# Fitting an antibody to the prophage integrase IntA

The target was prophage integrase IntA from Thiothrix winogradskyi, possibly a single domain of it: MSLTDVQVRNVKPKDKDYKLSDGKGLFLLVKMNDSKLWRFNYHFQKKEKSLSVGAYSEVSLKMARQKRDEARRLLDEGKDPSLEKRLKKQLNARGRSQLS

The starting binder was an antibody Fv: VH: QVQLVQSGAEVKKPGSSVKVSCKASGGSIETYAIGWVRQAPGQGLEWVGSVLSFLDLTNYARKFQGRVTITADKSSNIAYMELTSLRFEDTAVYYCARGFAVLSRDGIGVHAESMDVWGQGTTVTVSS VL: QSALTQPPSASGSPGQSVTISCTGTYNNIGADTDVSWYQQHAGKVPKLMIFEDSRRRSGVPDRFSGSKSGNTASLTVSGLQAEDEADYYCSSIDVSLDALVFGGGTKLTVL

Numbering runs sequentially along each chain. Antibody residues carry VH or VL, and residues without a prefix belong to the target. Nothing was measured at the bench: all structures and binding effects here were computed.

In the starting model, VH covered the target's K14 to S21 stretch and reached M1, Q7 and F27. VL met M1, the G23 to G25 loop, the N41 to H43 strand and K46.

## The VH loops and their VL neighbours

The first mutant, VH E30H + VH L103R + VL S54D, was predicted to lose much of its affinity. In the parent sequence, VH E30 in CDR-H1 formed a salt bridge with K16, VH L103 in CDR-H3 rested against Q7 and L20, and VL S54 in CDR-L2 had no lasting contact. The mutant could not be placed reliably on the target. Losing the salt bridge or putting a charge beside nonpolar L20 could each have been responsible.

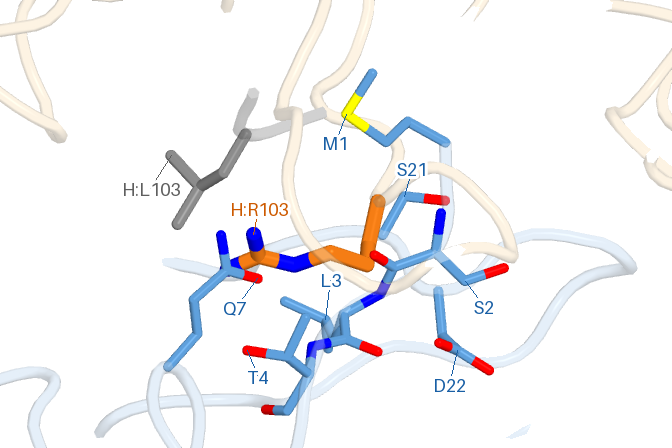
VH L103R overlaid on the parent pose near M1, Q7 and S21, with the old side chain gray, the new one orange and target residues blue. The close-ups each come from a single predicted structure, whose polar contacts are dashed; a bond that most other predictions lack is treated as absent in the text.

With VH F100W + VH L103V + VL D34K, the complex was expected to be far looser than with the parent sequence, and its geometry became uncertain. VH F100 had touched F27, while VL D34 in CDR-L1 had lain against G23 and hydrogen-bonded to the K24 backbone. A larger ring, a shorter reach toward L20 and a positive charge near K24 were all plausible costs, but they could not be separated.

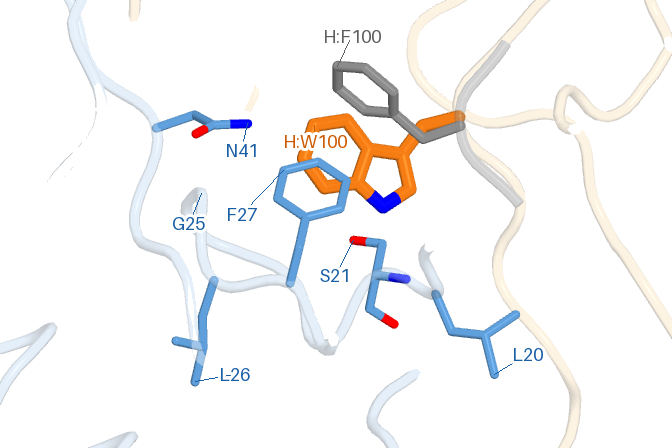
VH F100W overlaid on the parent pose near L20, F27 and N41.

VH E30D performed far worse than the parent sequence in the prediction, and no dependable binding mode emerged. Aspartate keeps glutamate's charge but is one methylene shorter, so the salt bridge to K16 may have depended on reach.

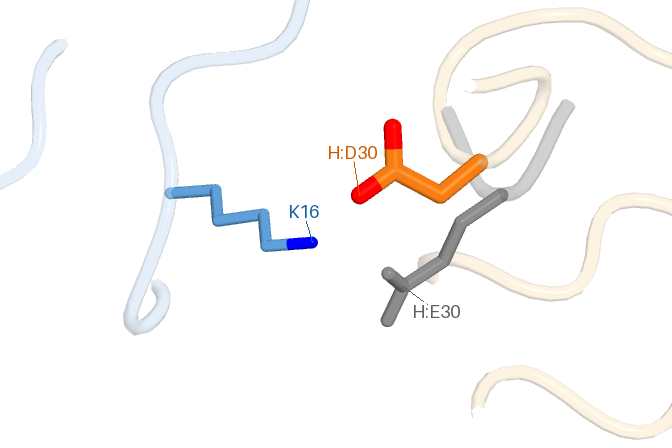
VH E30D overlaid on the parent pose beside K16.

The model said VH A101P greatly weakened the interface. The alanine had shared a backbone-to-backbone hydrogen bond with S21, on a target strand, whereas the mutant had no clear placement. Proline lacks an amide hydrogen and restricts backbone shape, either of which could have upset this pairing.

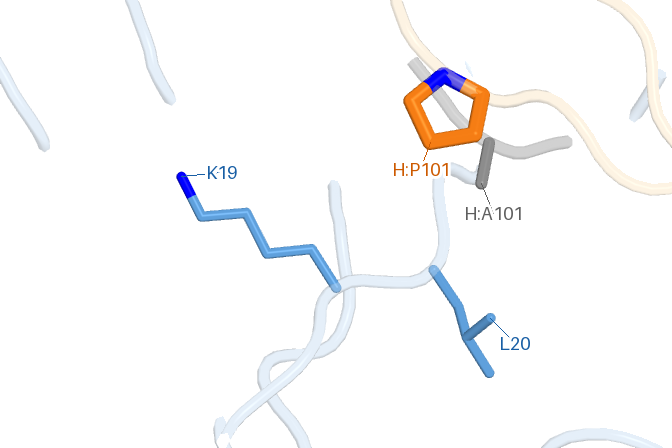
VH A101P beside K19 and L20.

The VH F54N + VL S54K + VL D98V mutant was predicted to suffer a large drop in affinity, and its position was unresolved. VH F54 in CDR-H2 had covered K14, D15, K16 and Y18, while VL D98 in CDR-L3 only grazed M1 and VL S54 had no regular partner. Trading a broad nonpolar surface for a small amide was the obvious suspect, though it was never tested alone.

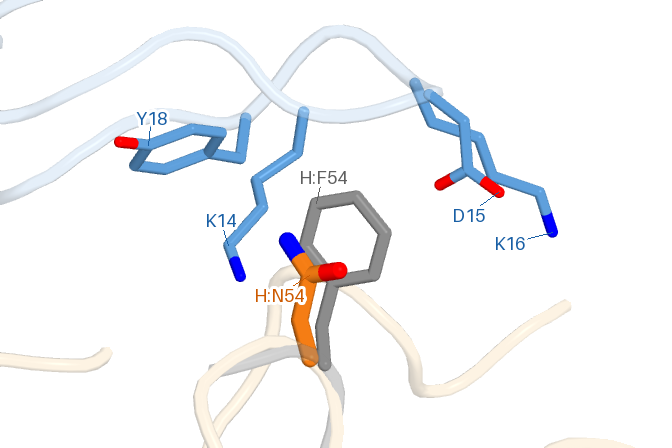
VH F54N overlaid on the parent pose among K14, D15, K16 and Y18.

## VL at the K24 loop and the N41 strand

The complex bearing VL D34F was computed to be much looser than that of the parent sequence. No convincing arrangement replaced the old contacts with G23 and K24. A phenyl ring cannot take over aspartate's hydrogen bond, and it may have been too bulky so close to the target's backbone.

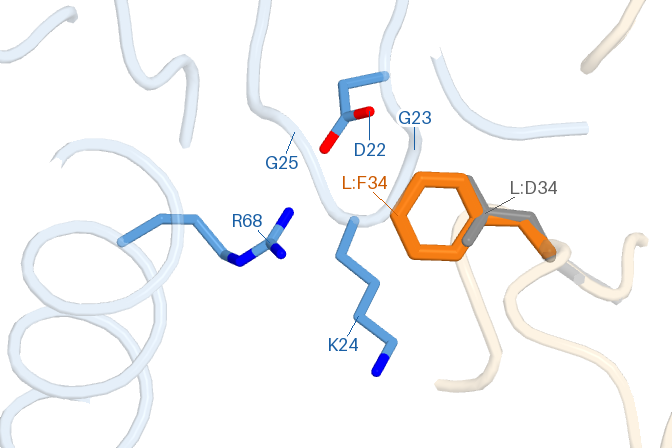
VL D34F overlaid on the parent pose near G23, K24 and G25.

VL R55Y, in CDR-L2, fared far worse than the parent sequence in the model. The arginine had hydrogen-bonded to the N41 backbone and to H43 while lying along Y42 and H43. The mutant found no well-defined fit, perhaps because a rigid phenol could not copy the reach and bonding geometry of arginine.

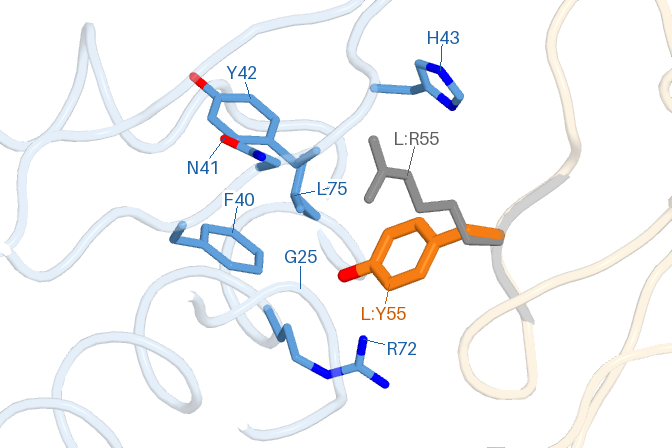
VL R55Y overlaid on the parent pose near N41, Y42, H43 and R72.

## VH along the Y18 to S21 strand

According to the model, VH L52F strengthened the interface. This CDR-H2 leucine had made no persistent contact, but phenylalanine reached Y18 and L20. The larger ring probably filled spare room beside these aromatic and aliphatic side chains. The mutant became the parent sequence.

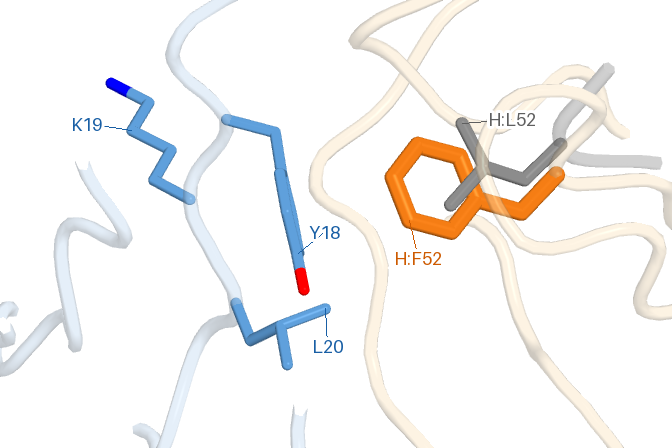
VH L52F beside Y18, K19 and L20.

Adding VH S28T + VH I108G + VH E113R brought a further predicted gain in affinity. VH E113 in CDR-H3 had lacked a steady partner, whereas the arginine hydrogen-bonded to S21 and the M1 backbone. VH S28T gave up a faint touch on K16, VH position 108 had no stable contact either way, and VL D34 stopped packing against K24. Arginine's long reach and hydrogen-bond donors offered the most visible explanation, but its contribution was not isolated. All three mutations were carried forward.

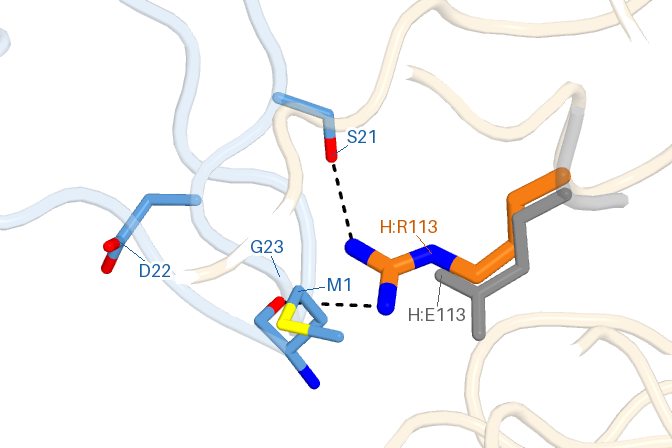
VH E113R with M1, S21, D22 and G23.

## CDR-L2 and the loops around M1

VL R55F was expected to give a far looser complex than the new parent sequence. The ring settled against F40, Y42, R72 and L75, giving up the hydrogen bonds to N41 and H43. Meanwhile, VL E52 and VL S54 gained hydrogen bonds to R72, and VL D34 regained its packing with K24. These additions apparently could not make up for arginine's polar contacts.

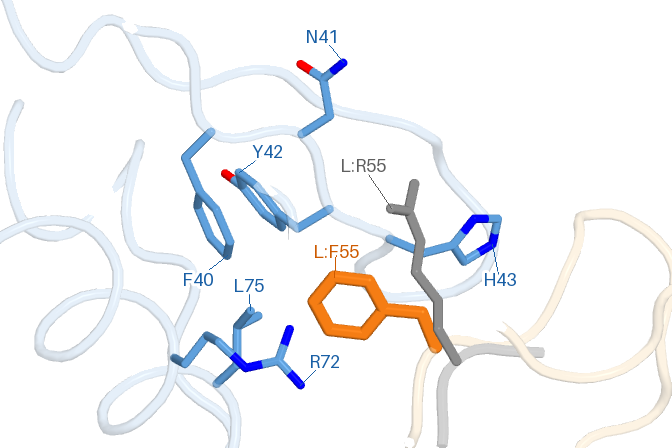
VL R55F among F40, Y42, R72 and L75.

VH F52L + VL R55V + VL V95I was predicted to perform much worse than the parent sequence. Restoring leucine at VH 52 removed the contact with Y18, and the short valine at VL 55 only leaned on H43. Isoleucine at VL 95, in CDR-L3, still touched M1. Elsewhere, VL D34 packed against K24 again, and VH R105 lost its backbone hydrogen bond to Q7. Undoing the earlier gain probably hurt, as did removing the arginine, in unknown proportions.

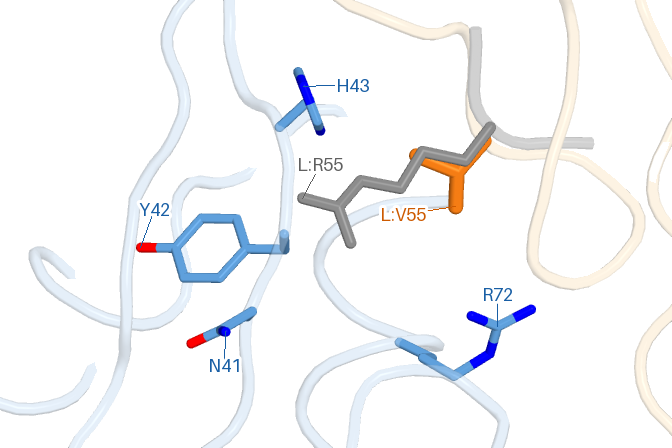
VL R55V near N41, Y42, H43 and R72.

In the model, VH S104I + VL D32Q + VL D94Q severely weakened the interface and left the docking uncertain. VH S104 had bonded to Q7 through its backbone, VL D32 had formed a salt bridge with K24, and VL D94 had merely brushed M1. Neutral glutamine could not preserve that salt bridge, although a branched isoleucine might also have distorted CDR-H3.

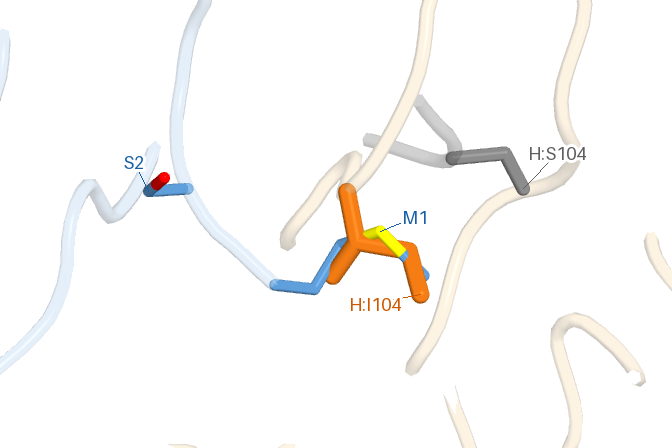
VH S104I overlaid on the parent pose beside M1 and S2.

The VH V102L + VH R113G + VL R55F mutant lost a great deal of predicted affinity and had no trustworthy bound structure. It enlarged a valine that sat against M1, removed the side chain bonding to M1 and S21, and repeated a mutation already unfavorable alone. It therefore said little about either VH change.

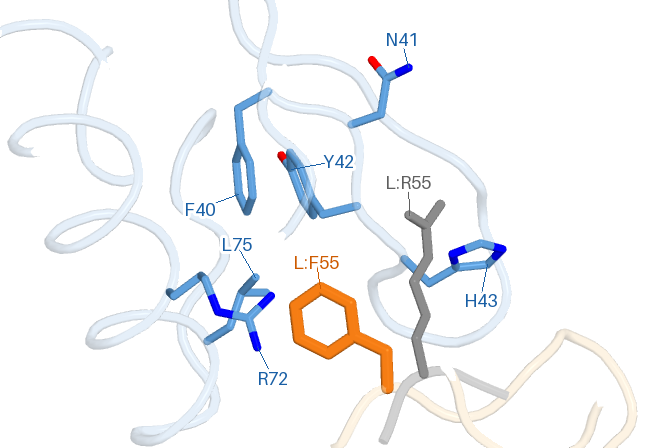
VL R55F in the triple mutant, near N41, Y42, H43 and R72.

The modelled complex with VL R55D was much looser than with the parent sequence. Aspartate formed a salt bridge with R72, and VL D34 recovered its K24 packing, but the arginine's contacts with N41, Y42 and H43 disappeared. As with phenylalanine, engaging R72 seemed a poor substitute for hydrogen bonding to the strand.

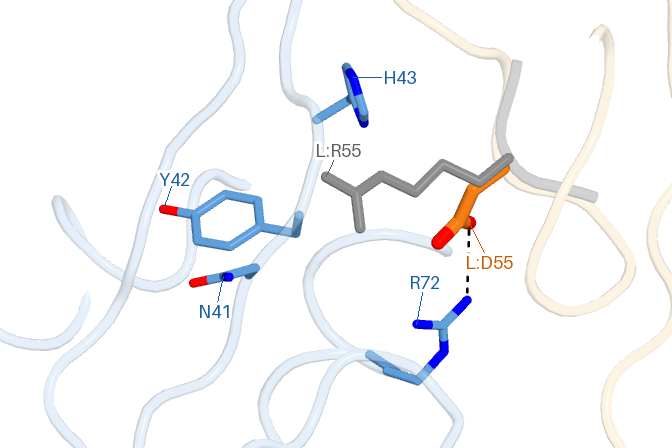
VL R55D with N41, Y42, H43 and R72.

## CDR-H2 at the K14 to Y18 patch

VH F54I performed better than the parent sequence in the prediction and was kept. Isoleucine touched K14, K16 and Y18, just as phenylalanine did by this stage. VH T31 gained packing against K16, while VH R113 lost its hydrogen bond to the M1 backbone. A smaller nonpolar side chain may have let the loops sit more comfortably, but the contacts did not clearly explain the gain.

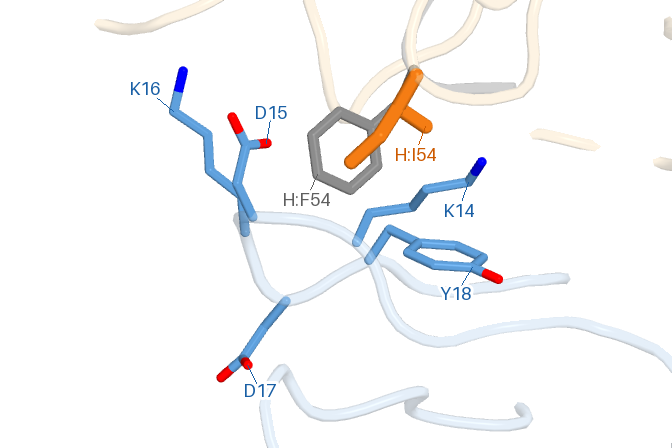
VH F54I among K14, D15, K16 and Y18.

## The whole interface

The best design carried VH S28T + VH L52F + VH F54I + VH I108G + VH E113R, with VL unchanged. It was predicted to bind far better than the start, through a confidently modelled interface.

Its sequence was: VH: QVQLVQSGAEVKKPGSSVKVSCKASGGTIETYAIGWVRQAPGQGLEWVGSVFSILDLTNYARKFQGRVTITADKSSNIAYMELTSLRFEDTAVYYCARGFAVLSRDGGGVHARSMDVWGQGTTVTVSS VL: QSALTQPPSASGSPGQSVTISCTGTYNNIGADTDVSWYQQHAGKVPKLMIFEDSRRRSGVPDRFSGSKSGNTASLTVSGLQAEDEADYYCSSIDVSLDALVFGGGTKLTVL

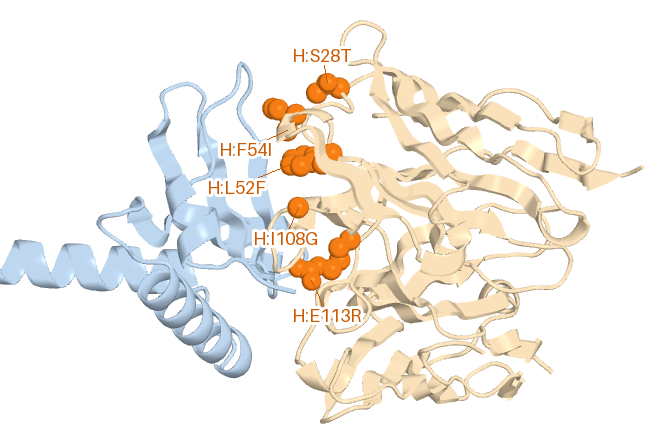
The final complex, with the target pale blue, the binder pale orange and side chains that differ from the start as orange spheres.

The predictions favored nonpolar packing around Y18, with phenylalanine at VH 52 and isoleucine at VH 54. In CDR-H3, the best design kept hydrophobic residues at VH 100, 102 and 103, along with the backbone bond from VH A101 to S21. Arginine at VH 113 also reached S21, though it was favored only as part of a group.

At the polar contacts, the predictions preferred the starting side chains: glutamate at VH 30 for K16, aspartate at VL 34 for the K24 backbone, and arginine at VL 55 for the N41 strand. Aspartate at VL 32, paired with K24, had less direct support. The changes they argued against were shortening VH E30, putting proline at VH 101, crowding VL 34 with a ring, and trading VL R55 for an aromatic or acidic residue, even when that created new contacts.